Biochemist: What surface does this nanobody cover on its target, a HEPN domain protein from Lachnospiraceae?

The target sequence is: MDKEMQELLKYRFDRAVETLEVAKELYASGKFRDSNNRSYYAAFYAIKAIYTIRGLDFKKHKTLLANFNKEYVATEIFPREIGRKISTLALIREQSDYNDFYMASKQESQQQVEIAEELITLVREYLNKEGYIV

The starting nanobody, numbered sequentially rather than by an antibody scheme, is: EVQLVESGGGLVQPGRSLTLSCAASGFTSSIRRMTWYRQAPGKQRELVAFILSEQIYYADSVKGRFTISRDNAKNSIYLQMNSLRPEDTALYYCAAKHVGLGSSYGEYDYWGQGTQVTVSS

This is the structural model for those sequences.
Amino acid sequence: MDKEMQELLKYRFDRAVETLEVAKELYASGKFRDSNNRSYYAAFYAIKAIYTIRGLDFKKHKTLLANFNKEYVATEIFPREIGRKISTLALIREQSDYNDFYMASKQESQQQVEIAEELITLVREYLNKEGYIV
Amino acid sequence: EVQLVESGGGLVQPGRSLTLSCAASGFTSSIRRMTWYRQAPGKQRELVAFILSEQIYYADSVKGRFTISRDNAKNSIYLQMNSLRPEDTALYYCAAKHVGLGSSYGEYDYWGQGTQVTVSS
């Protein structure tokens, strides 16, 4: 195992977990729009961590998500339903960030935190199965 | 086990500044998130600011006036409070949490006793 790869992967995976913790705190504080933003980025960083082992760094969010769906969800390496859940995270984040009239609810924000945590858990399981310690 | 000790509170006039300190001692190597809360008499406890690695959050009511920082060598966080207002009067608490998957929402493993800030003309 390449020690530099393992350290970079751990750093990037830990960034996802830390961002999820931020989303949880914001949710608990009633900052639902901000929580939705952090839930999305937690998931985004988790997916980026997967591509670290292949030496790929997709800069654009749409490209990253499209490749993940094609290579990992459509192939059932990850459960197919996670693809729809990731699409929901992206939509809710976009509405929360850019739609001044969007009313983020407590229930909706809790669901986004749960989706992000589910995805990060699946990513950890995948990386561990591939021989990485995270 | 971790102990948190706040200091730096006091009585000040509106528009003045204070710096609060929270020092952590004990087994602190796994403590990643440290937070300032405050609670005014008869009110709910509210989040003021937190720091987790490089991510910092401020409540809207203090944004631009308060600055949180960390000194890892001293296992301490600080809250620089500028342009203080009477509504900032509260008991200020430090709290700390281990970070990991499955963590509970808004709950902390360790709490300090608090330091009183009173802003009065």

Structural biologist: It covers a mostly helical face. The target's acidic E18, E21 and E25 run along one helix, among V17, V22, K24, L26 and Y27, and the binder's CDR3 also reaches the target's helical stretch from V113 to R124. The structures and binding effects here are all computed, so experiments might show something different.

Biochemist: What would you anticipate from Y108K in the binder?

Structural biologist: A large decline in predicted binding. Y108, in CDR3, lies against the target's E25 and hydrogen bonds to it. Lysine might seem a natural partner for glutamate, but the variant cannot be placed reliably on the target, so the cause is unclear.

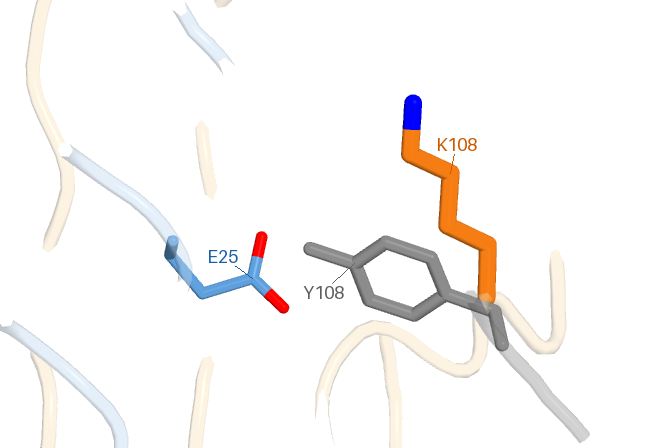
Y108K beside the target's E25, with the old side chain gray, the new one orange and target residues blue. Each close-up shows one of several predicted models, with close polar atoms joined by dashes; the text goes by what most predictions agree on, which may be fewer bonds.

Biochemist: Does Y105F reduce binding?

Structural biologist: No, predicted binding holds. Y105 in CDR3 rests against the target's K24, Y27 and V113. Phenylalanine keeps these contacts and adds the target's Q110, suggesting that the hydroxyl is dispensable. Without a clear gain, the starting design remains the running best.

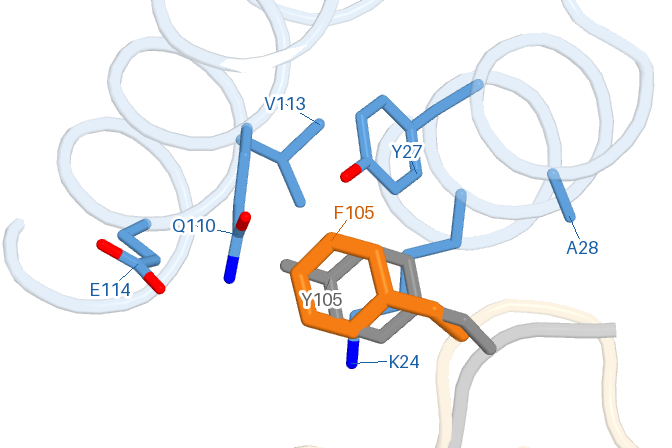
Y105F with the target's K24, Y27, Q110 and V113.

Biochemist: How should G102R compare with the running best?

Structural biologist: It is likely comparable, and is not kept. The backbone of G102 in CDR3 hydrogen bonds to the target's E117, whereas arginine finds no lasting partner. The binder's R33 also loses its salt bridge to the target's E25. New contacts from the binder's L47 and Y57 to the target's S29 and D34, respectively, may compensate.

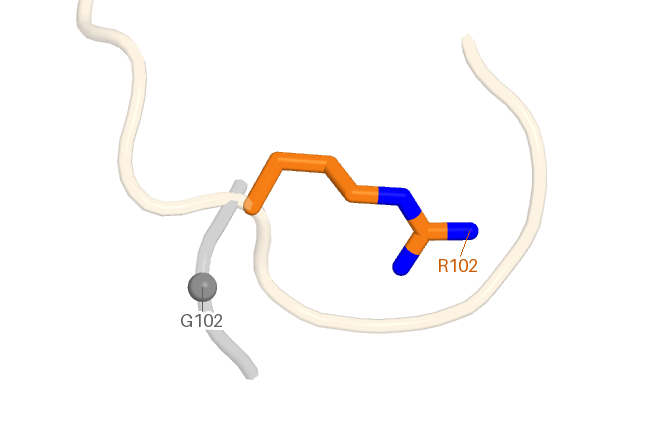
G102R with the old binder laid onto the new pose and no target residue near enough to draw.

Biochemist: What would you expect from Y105E?

Structural biologist: A large predicted decline. The ring lying against the target's K24, Y27 and V113 is gone, and no dependable arrangement emerges. Since phenylalanine is tolerated, this patch probably prefers a broad hydrophobic surface to a carboxylate, even with a lysine nearby.

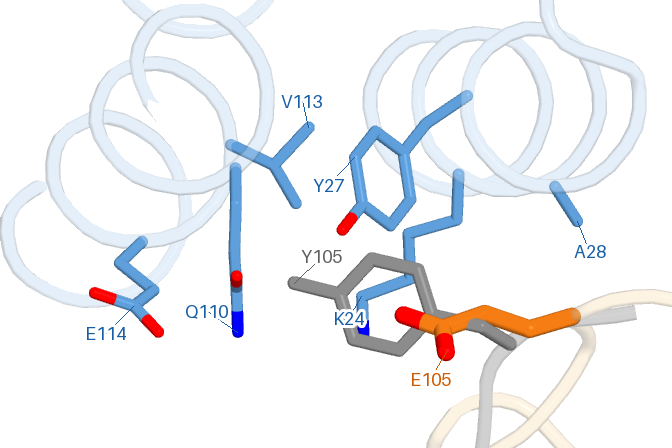
Y105E with the target's K24, Y27 and V113.

Biochemist: Does L101F weaken binding?

Structural biologist: Yes, it is predicted to. L101 in CDR3 nestles against the target's V17, I120 and R124. A flat, rigid ring may fit there less well than branched leucine, though the variant's placement is too uncertain to show this.

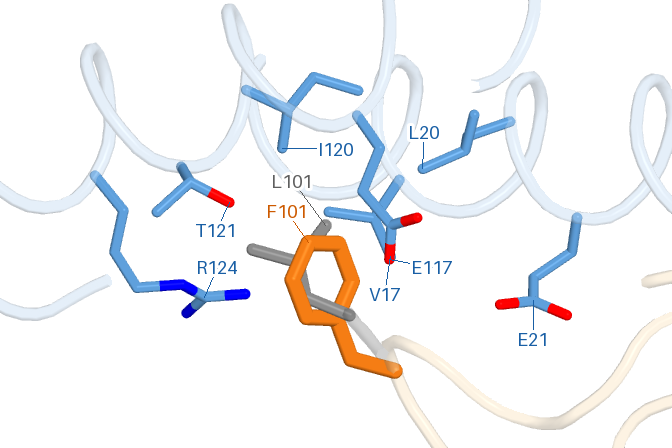
L101F with the target's V17, I120 and R124.

Biochemist: What is the expected outcome of G102F against the running best?

Structural biologist: Binding is likely impaired. Glycine brings its backbone close to the target's E117, and a bulky side chain might disturb the loop there. That is tentative, because this complex is poorly defined and arginine, also large, is tolerated.

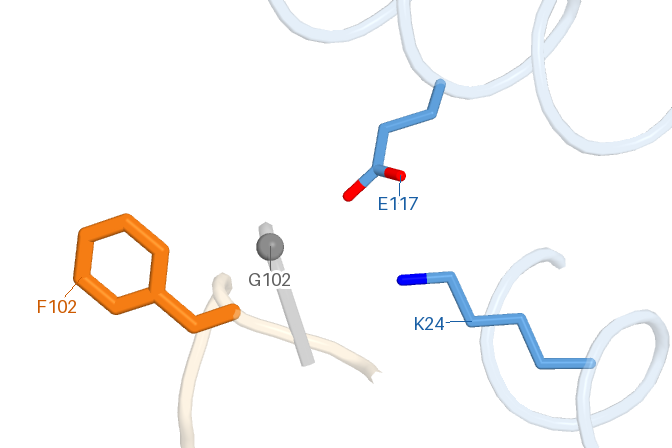
G102F laid onto the earlier design's pose, with the target's K24 and E117.

Biochemist: If you tried G100M, what would you anticipate?

Structural biologist: Essentially no change in predicted binding. This CDR3 glycine only grazes the target's V17, and methionine just brushes V17 and E21, apparently burying little extra surface. A salt bridge appears between the binder's R32 and the target's E18, but the mutation is not kept.

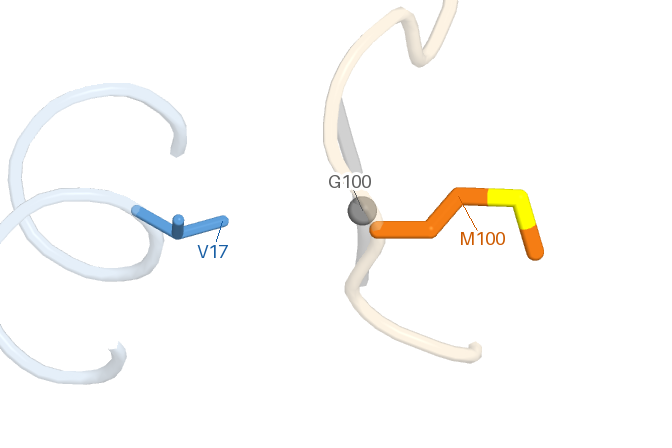
G100M beside the target's V17.

Biochemist: Does F50Y reduce binding?

Structural biologist: Yes, modelled binding falls. F50 in CDR2 sits against the target's V22 and E25. Tyrosine adds a hydroxyl that may be costly to bury or hard to accommodate, although there is no trustworthy geometry for the variant to confirm either.

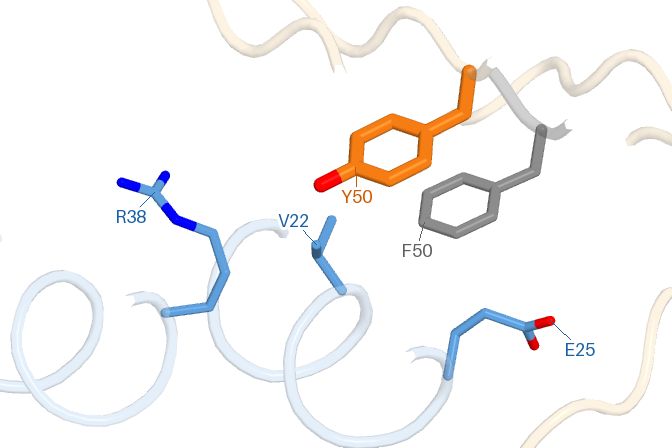
F50Y with the target's V22, E25 and R38.

Biochemist: Where should L101Y stand relative to the running best?

Structural biologist: Likely about level, so leucine stays. Tyrosine retains the target's V17 but loses I120 and R124. Elsewhere, the binder's R32 gains a salt bridge to the target's E21, and the binder's Y57 a hydrogen bond to the target's D34, while other contacts lapse. These shifts may balance, but they don't clearly explain why tyrosine fares better than phenylalanine.

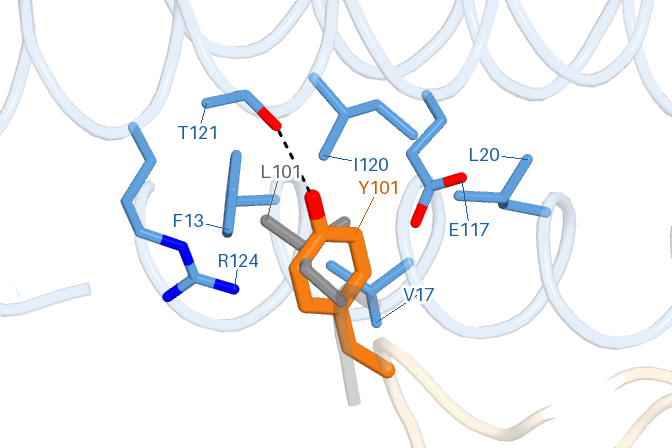
L101Y with the target's V17, I120 and R124.

Biochemist: What outcome would you anticipate for S103D?

Structural biologist: A predicted decline. S103 in CDR3 hydrogen bonds to the target's E21 and K24, and its backbone also bonds to K24. Aspartate would put a negative charge beside that glutamate, so repulsion is plausible, though how the variant sits is unresolved.

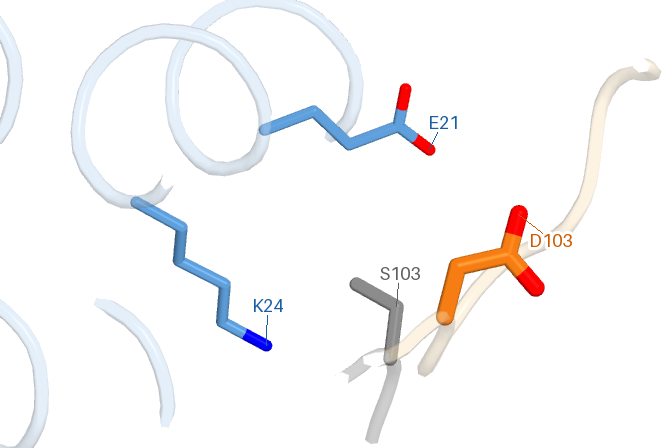
S103D with the target's E21 and K24.

Biochemist: Does L101P lower binding?

Structural biologist: Yes, according to the prediction, which also gives no reliable binding arrangement. Proline probably cannot match leucine's reach across the target's V17, I120 and R124, and its constrained backbone may reshape CDR3.

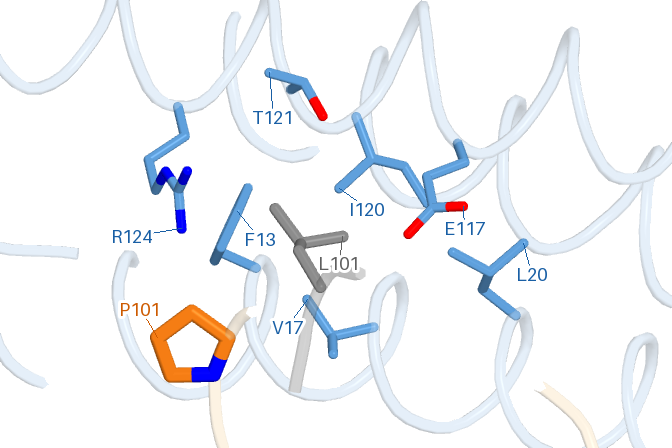
L101P laid onto the earlier design's pose, with the target's V17, I120 and R124.

Biochemist: How is Y105T expected to compare with the running best?

Structural biologist: Binding is likely impaired, and the docking is uncertain. Threonine is probably too short to cover the target's K24, Y27 and V113 as tyrosine does. Together with the phenylalanine and glutamate variants, this points to the ring as the useful feature.

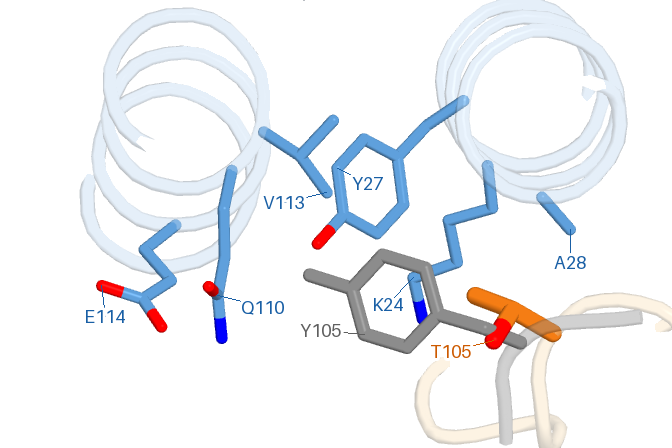
Y105T with the target's K24, Y27 and V113.

Biochemist: What would you expect if you tried Y108T?

Structural biologist: A large improvement in predicted binding, making this the running best. Threonine gives up tyrosine's packing and hydrogen bond with the target's E25 and makes no persistent contact itself. The binder's R32 gains a salt bridge to the target's E18, but that also appears with G100M, to no benefit, so the contacts don't explain the gain. Perhaps a small neutral residue leaves its neighbors room that tyrosine and lysine do not.

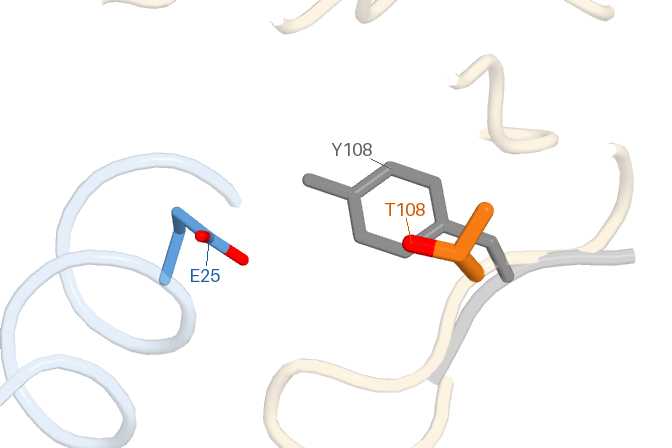
Y108T beside the target's E25.

Biochemist: With Y108T carried forward, does S103V reduce binding?

Structural biologist: Yes, predicted binding drops. Valine keeps the backbone hydrogen bond to the target's K24 but has no hydroxyl to bond with E21 and K24. The binder's K97 and D60 also lose their salt bridges to the target's E21 and K31, respectively. Considering aspartate too, a small neutral hydroxyl seems well suited between these opposite charges.

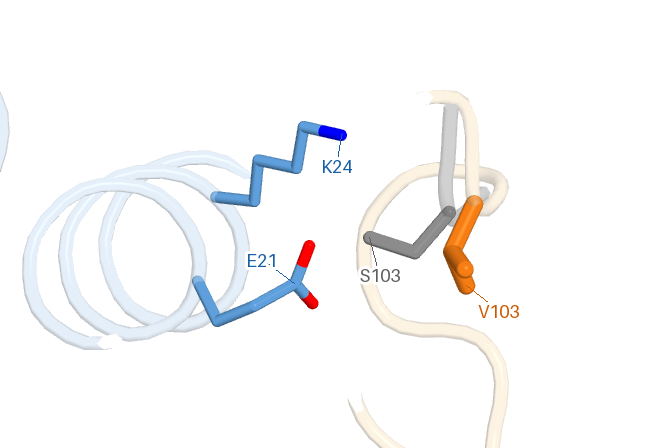
S103V with the target's E21 and K24.

Biochemist: What is the expected outcome of G102F on this running best?

Structural biologist: Likely impaired, as before. Here phenylalanine lies against the target's E117 and T121, but the backbone hydrogen bond to E117 is gone. The binder also loses the salt bridges of K97 and D60, and its S103 side chain releases the target's K24. The added packing apparently fails to repay these losses.

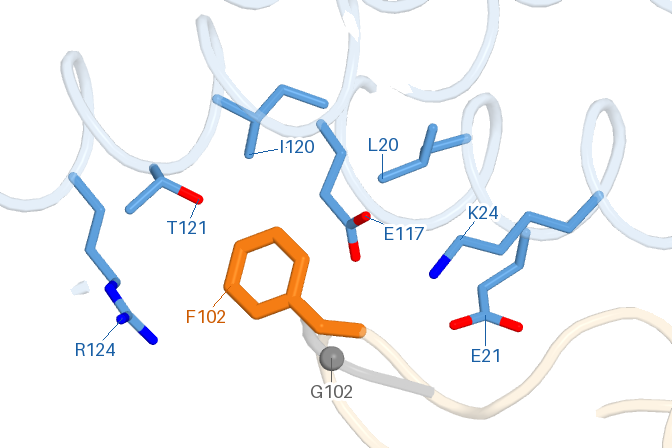
G102F with the target's K24, E117 and T121.

Biochemist: What would you anticipate from G106Y?

Structural biologist: A decline in modelled binding. This CDR3 glycine skims the target's K24, E25 and A28, while tyrosine makes only glancing contact with the target's Y27 and K106. The binder's S103 loses a hydrogen bond to the target's K24, and the binder's D60 its salt bridge. Glycine may matter mainly for the loop shape it allows.

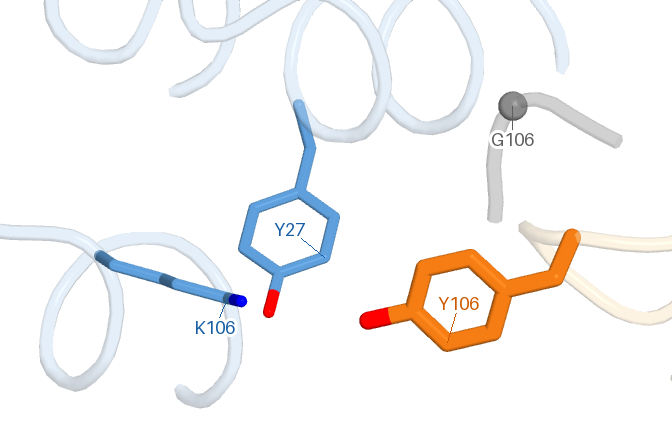
G106Y with the old binder laid onto the new pose, beside the target's Y27 and K106.

Biochemist: Does R33F reduce binding?

Structural biologist: No, predicted binding increases greatly, and R33F joins Y108T in the running best. R33 in CDR1 forms salt bridges with the target's E21 and E25, whereas phenylalanine lies across E21, V22 and E25. The binder's K97 now pairs with the target's E25 and the binder's Y105 reaches the target's Q110, though the binder's L52 and D60 lose contacts. My inference is that covering the valine and the glutamates' nonpolar stems is worth more than arginine's salt bridges, especially with lysine supplying a positive charge.

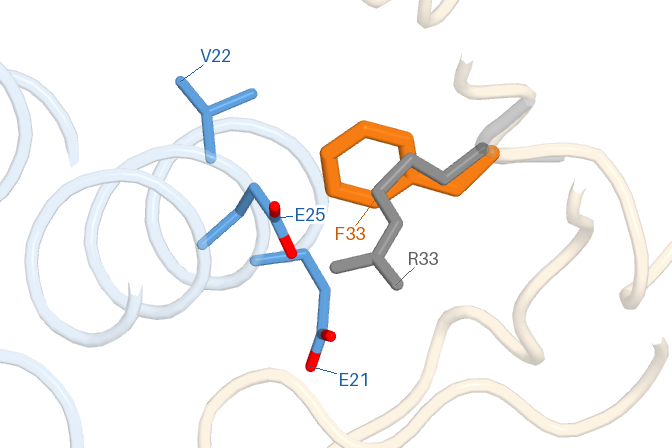
R33F with the target's E21, V22 and E25.

Biochemist: How should R32Q compare with that running best?

Structural biologist: It is likely comparable, so arginine stays. R32 in CDR1 leans on the target's E18 and forms a salt bridge with it, while glutamine hardly reaches it. The binder's K97 gains packing and a salt bridge with the target's E21, which may offset the loss.

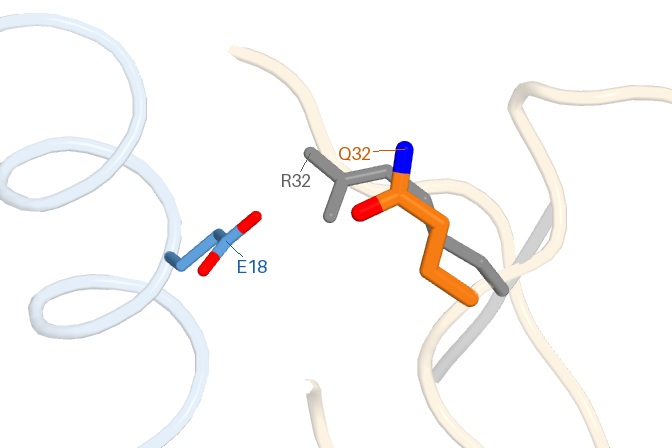
R32Q beside the target's E18.

Biochemist: Which design is best overall?

Structural biologist: The one carrying R33F and Y108T. It is predicted to bind far better than the starting nanobody, and its interface is modelled with confidence.

Its sequence is: EVQLVESGGGLVQPGRSLTLSCAASGFTSSIRFMTWYRQAPGKQRELVAFILSEQIYYADSVKGRFTISRDNAKNSIYLQMNSLRPEDTALYYCAAKHVGLGSSYGETDYWGQGTQVTVSS

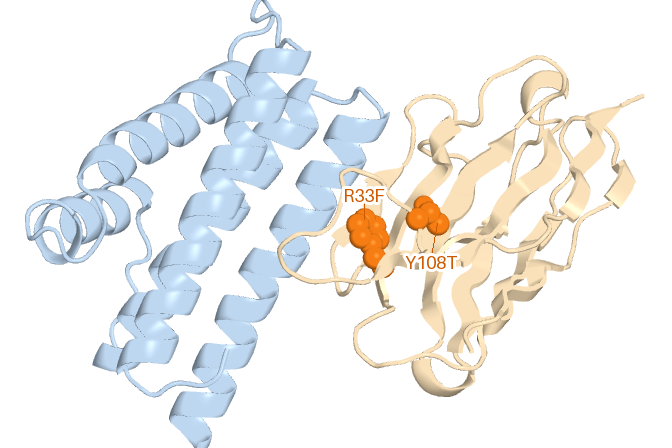
The whole final complex, with the target pale blue, the binder pale orange and the side chains from R33F and Y108T as orange spheres.

Biochemist: So what does this target want from a binder?

Structural biologist: The predictions favor hydrophobic cover over its acidic helix, supported by well-placed polar groups. The binder's F33, F50, L52, Y57 and V99 cover the target's E18, E21, V22, E25 and L26. Around them, the binder's Y37 and K97 engage the target's E25, while the binder's S53 and Q55 supply hydrogen bonds to the target's E18, T19 and R38.

In CDR3, they favor keeping leucine at 101 against the target's V17, I120 and R124, although tyrosine is tolerated. They also favor serine at 103 between the target's E21 and K24, an aromatic ring at 105, glycines at 102 and 106, and small, neutral threonine at 108. Binder positions 32 and 100 appear more forgiving.

They disfavor lysine at 108, losing the ring at 105, aspartate or valine at 103, phenylalanine or proline at 101, phenylalanine at 102, and tyrosine at 50 or 106. Charge matching alone is a poor guide here: even beside the target's glutamates, a well-fitted ring can be predicted to bind better than an arginine.